User: The target is a TusE/DsrC/DsvC family sulfur relay protein from Actinomycetes.

Target sequence: MPTNTLNGRSFDVDDEGFFTVRDQWSEELAHDLAALIGVELDEEHLAPLLFMRKDAGEEGNTPTLRRMQTVGGFEVRDLYRLYPGKPAKKMAWLAGLPKPVGCV

Starting binder: SEEDINYKFLSVVEDLFEGVLSEEEIKELMKDAKKLSVEKRREVVESLYKNYSKEEKREIFKENGLEKYWEKVEQ

Every structure, gain, loss and tie discussed here is computed rather than measured.

How does mutating the binder from E to F at position 18 affect binding?

Advisor: Negatively, by prediction. The binder's loop residue E18 forms salt bridges with target K89 and K99. Phenylalanine cannot make these, and the mutant has no reliable placement on the target.

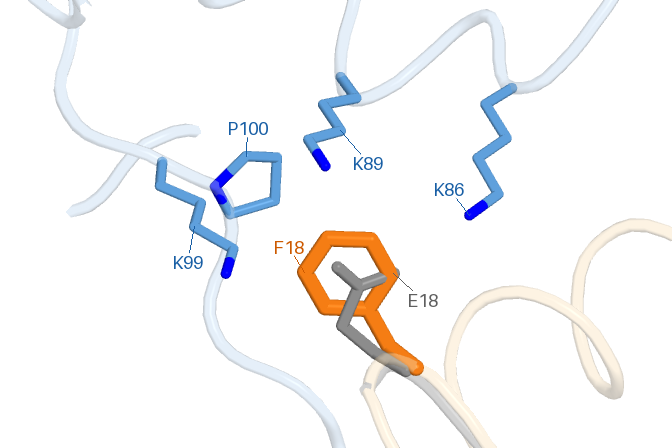
E to F at position 18, overlaid on the parent's pose, with the old side chain gray, the new one orange, and target K86, K89, K99 and P100 blue. Each close-up shows one of several predicted models, with close polar atoms joined by dashes; the text counts only contacts that most of the models share.

User: I need a binder at least as good as the parent sequence, our best so far. Does Y to R at position 49 clear that bar?

Advisor: No, it is predicted to fall short. Y49, in the binder's third helix, rests against target R66. Arginine would bring like charges together, which may explain the uncertain docking.

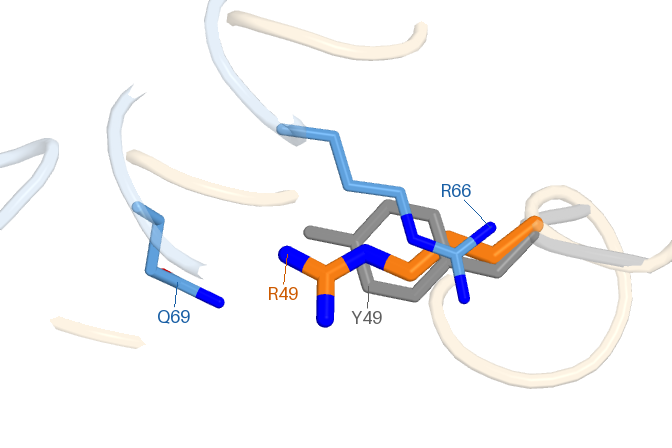
Y to R at position 49, overlaid near target R66 and Q69.

User: Would one anticipate weaker binding from L to Y at position 10 plus E to W at position 18?

Advisor: Yes, weaker binding is expected. In the parent sequence, L10 lies against target Y80 and E18 pairs with target lysines. The mutant has no dependable pose, and the two mutations' effects cannot be separated.

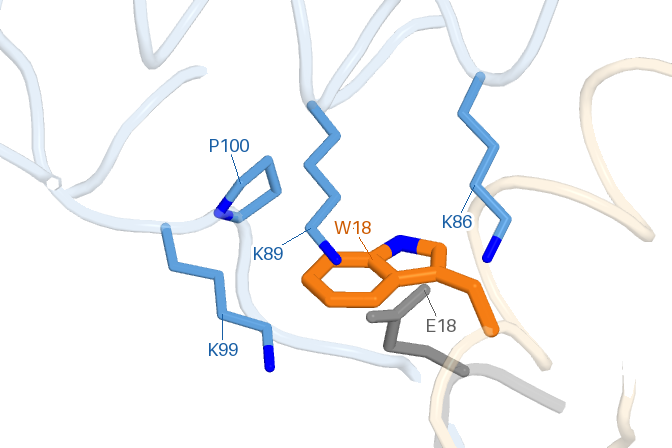
E to W at position 18, overlaid near target K89 and K99.

User: Suppose L to S at position 16 were present. Would this be a poorer binder?

Advisor: Yes, a poorer one as modelled, with no clear binding mode. L16, in the binder's first helix, meets target V104, and small, polar serine probably gives up that hydrophobic contact.

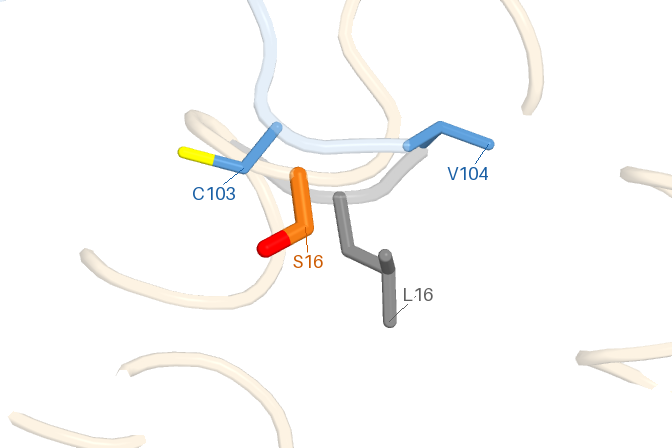
L to S at position 16, overlaid near target C103 and V104.

User: Is binding enhanced by D to V at position 15?

Advisor: No, predicted binding is diminished. Binder D15 touches target C103, and their backbones share a hydrogen bond. The mutant's placement is uncertain; branched, nonpolar valine may suit this end of the helix poorly.

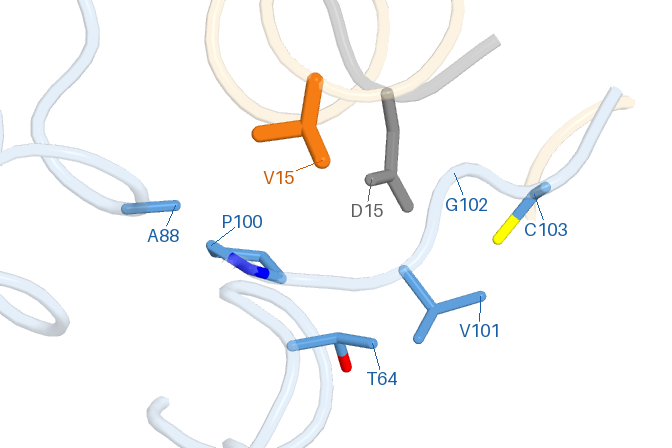
D to V at position 15, overlaid near target T64, G102 and C103.

User: Quick check on I to E at position 26: gain, loss, or wash?

Advisor: A large predicted gain. I26, in the binder's second helix, has no lasting target contact, whereas glutamate forms a salt bridge with target K86. Binder E14 also gains a bridge to K86 and contact with target L65, losing its hydrogen bond to target Y80. Binder D15 shifts from target C103 to T64. The added charge seems to help reseat the interface, and this mutant becomes the parent sequence.

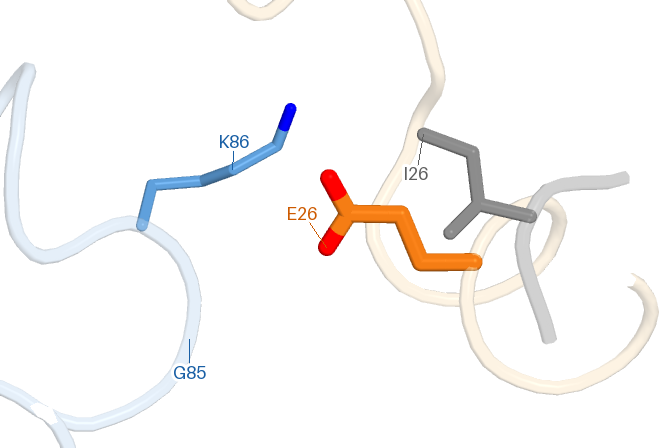
I to E at position 26, with target G85 and K86.

User: What is the effect of D to Y at position 15?

Advisor: Negative, and strongly so in the prediction. Binder D15 now sits against target T64 and L65 and hydrogen-bonds to the backbone of L65 and R66. Tyrosine is probably too bulky to do likewise, and no trustworthy pose emerges.

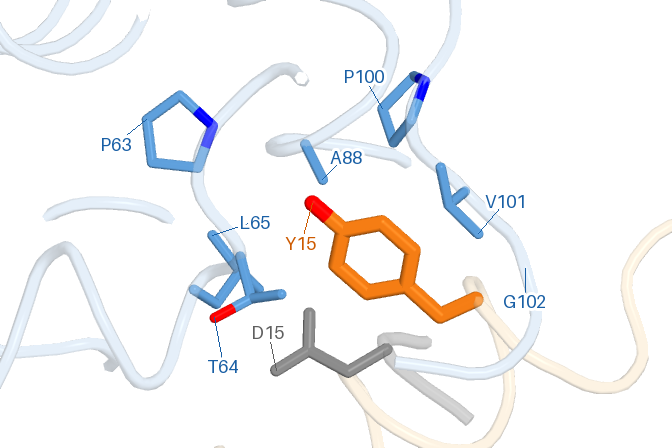
D to Y at position 15, with target T64 and L65.

User: Does E to F at position 18 at least match the current parent sequence?

Advisor: Yes, and it is predicted to surpass it. Binder E18 now contacts target V101 and G102, so its original salt bridges are no longer at stake. Phenylalanine nestles among the target's own F18, A88, K89, A92, K99, P100 and C103. Burying the ring apparently outweighs losing both salt bridges to target K86. The same mutation thus hurts without binder E26 and helps with it. It is carried forward.

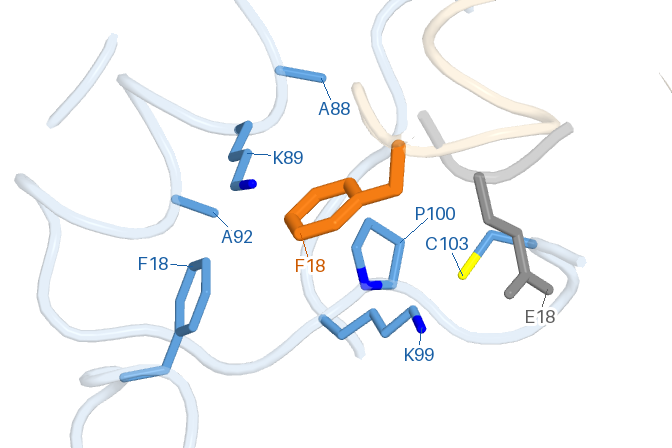
E to F at position 18, with target F18, A88, K89, A92, K99, P100 and C103.

User: Should I expect L to Q at position 21 to bind less well?

Advisor: Yes, weaker binding is predicted. Either residue in this binder loop hydrogen-bonds through its backbone to target K86. Binder K54 trades a hydrogen bond to target C103 for contact with V104, but the contacts offer no clear explanation.

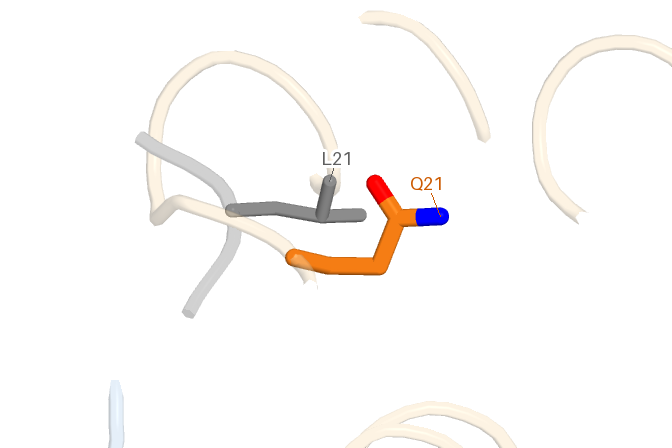
L to Q at position 21, with no target residue close enough to show.

User: With L to A at position 10 and Y to R at position 49, would the binder be poorer?

Advisor: Yes, far poorer as modelled, with no settled pose. Alanine would shrink the surface offered to target Y80, and arginine would face target R66. Either or both could be responsible.

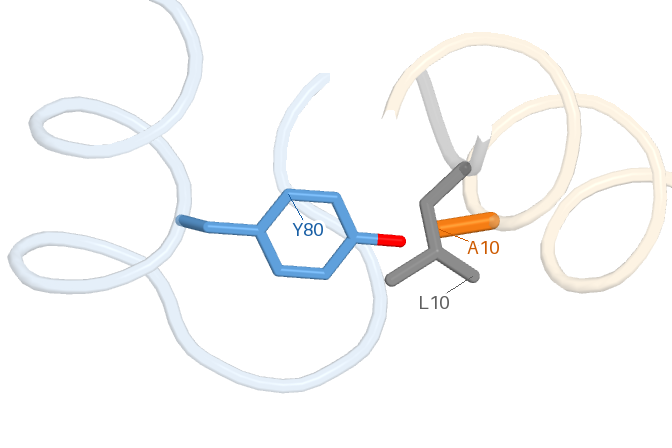
L to A at position 10, with target Y80.

User: Does S to R at position 22 enhance binding?

Advisor: No, predicted binding is essentially unaltered. Both residues only graze target K86 from the binder's loop, and contacts gained and lost elsewhere seem to balance. The parent sequence keeps S22.

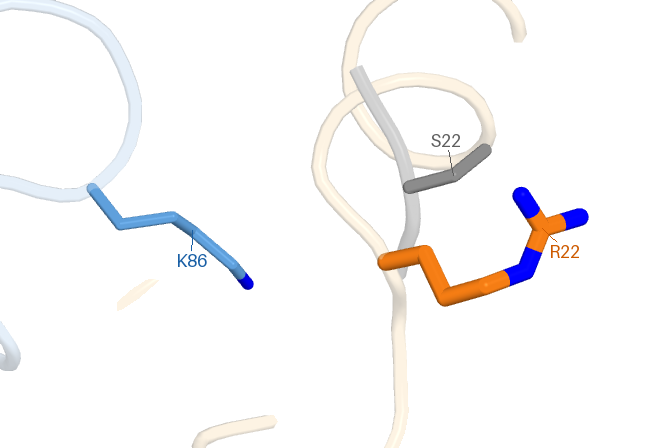
S to R at position 22, with target K86.

User: Gain, loss, or wash for E to L at position 26?

Advisor: A large computed loss, with docking left uncertain. Binder E26 only brushes target G85 and K86 here, so direct contacts hardly explain it. Its negative charge near that lysine may still matter.

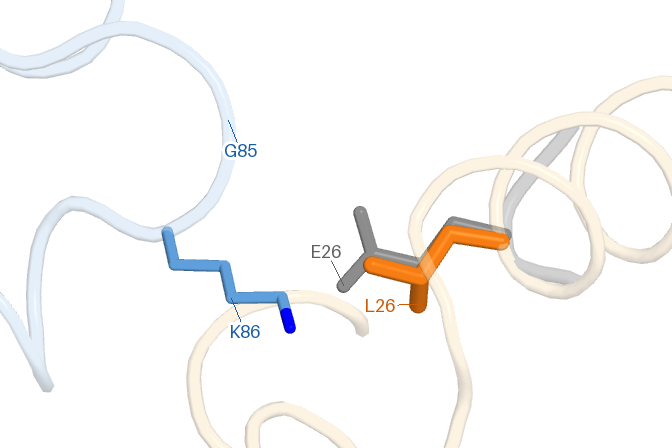
E to L at position 26, overlaid near target G85 and K86.

User: Briefly, what is the effect of L to Y at position 10 alone?

Advisor: Sharply negative, by prediction. Binder L10 presses against target Y80 and hydrogen-bonds to it through the backbone. The mutant cannot be placed reliably, perhaps because a second ring crowds that spot.

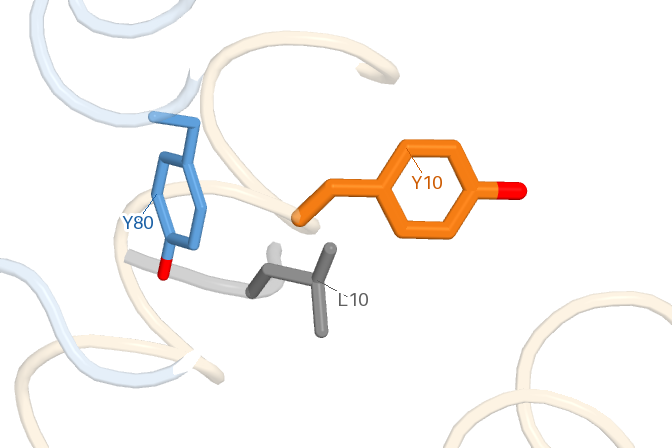
L to Y at position 10, overlaid near target Y80.

User: Is E to F at position 14 at least as good as the parent sequence?

Advisor: No, it is predicted to fall far short. Binder E14 fits against target L65, K86, P87 and A88, accepting hydrogen bonds from the backbone of A88 and K89. Phenylalanine cannot supply those bonds; the binder adopts a different pose, where F14 has no consistent target contact.

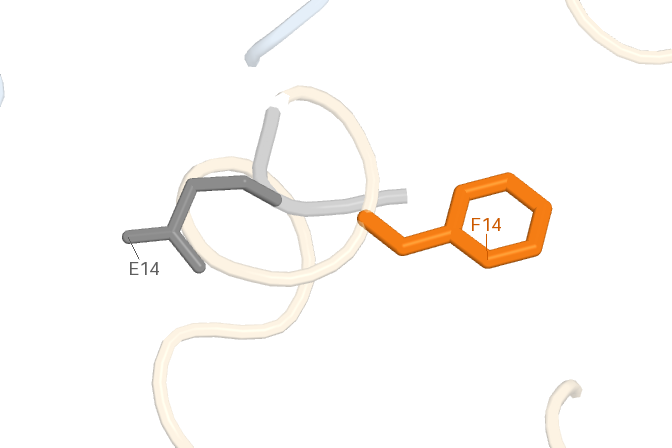
E to F at position 14, with the parent overlaid on the new pose and no target residue close enough to show.

User: Would one anticipate weaker binding from K to L at position 8?

Advisor: No, comparable binding is expected. Binder K8 skims target Q69 and V76. Leucine leans more firmly on V76, and binder E26 regains its salt bridge to target K86, without evident benefit. K8 stays.

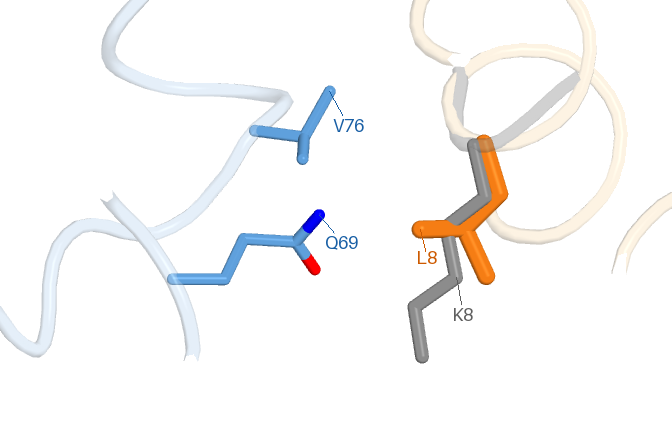
K to L at position 8, with target Q69 and V76.

User: Suppose it carried Y to H at position 7. Would it bind more poorly?

Advisor: Yes, much more poorly in the prediction. Binder Y7 spans target V76, R77 and Y80. Smaller, more polar histidine probably covers that patch less well, and the mutant lacks a convincing pose.

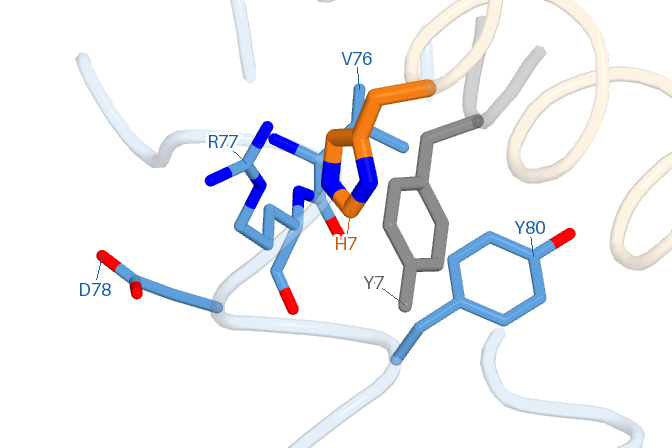
Y to H at position 7, overlaid near target V76, R77 and Y80.

User: Is binding enhanced by L to F at position 21 together with Y to R at position 49?

Advisor: Yes, predicted binding is enhanced. Binder F21 loses the backbone hydrogen bond to target K86 and only grazes G85 and K86, while binder R49 lies against target R66 despite their like charges. Binder E26 gains hydrogen bonds to the backbone of target G85 and K86, which may offset contacts lost at target C103 and V104. Neither mutation can be credited alone, and both join the parent sequence.

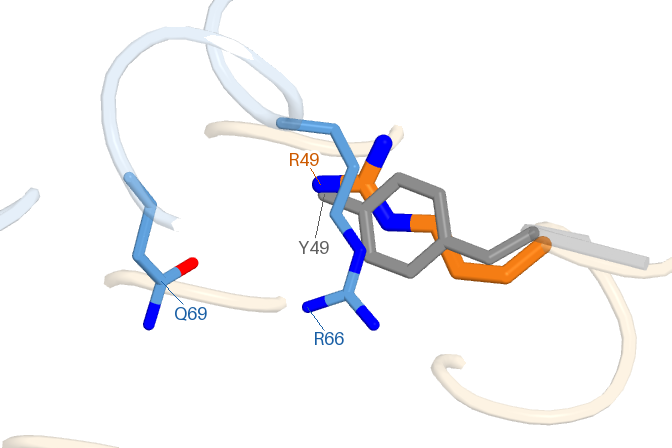
Y to R at position 49, with target R66 and Q69.

User: And E to W at position 23: gain, loss, or wash?

Advisor: A large predicted loss. E23, in the binder's second helix, rests on target P84. Tryptophan adds bulk and removes charge, either of which might explain why the mutant has no well-defined pose.

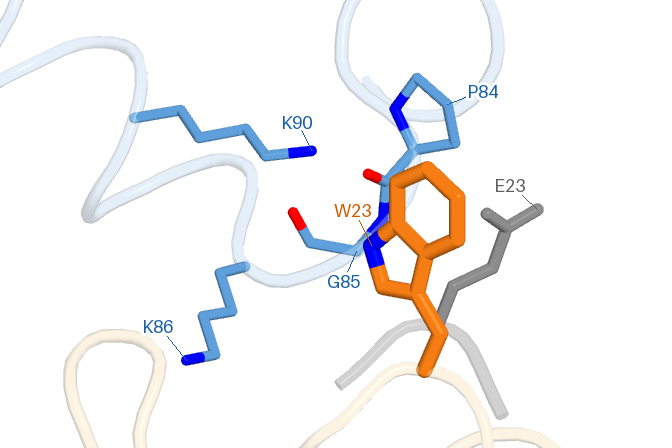
E to W at position 23, overlaid near target P84, G85, K86 and K90.

User: Which design is best overall?

Advisor: The one with E to F at position 18, L to F at position 21, I to E at position 26 and Y to R at position 49. It is predicted to bind far better than the start, with a confidently modelled interface.

Final binder: SEEDINYKFLSVVEDLFFGVFSEEEEKELMKDAKKLSVEKRREVVESLRKNYSKEEKREIFKENGLEKYWEKVEQ

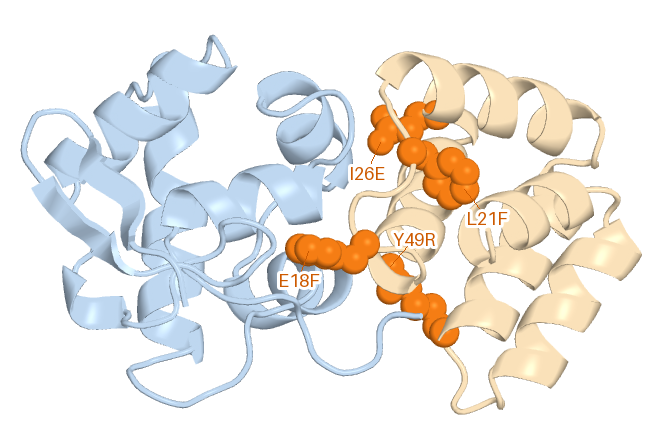
The final complex, with the target pale blue, the binder pale orange and side chains that differ from the start as orange spheres.

User: What does this target want from a binder?

Advisor: The predictions favor a first helix with Y7 and L10 against the target's patch around Y80, and hydrophobic L16 against target V104. They also favor acidic residues: binder E3 and D4 pair with target R77, while binder E14, D15 and E26 hydrogen-bond to the target's backbone. With E26 present, binder F18 suits the pocket around target A88, A92 and P100. Binder F21 and R49 are supported only as a pair, and positions 8 and 22 tolerate the mutations tried.

The predictions argue against hydrophobic or aromatic replacements for the binder's acids at 14, 15, 23 and 26, and against histidine at 7, tyrosine at 10, serine at 16 or glutamine at 21.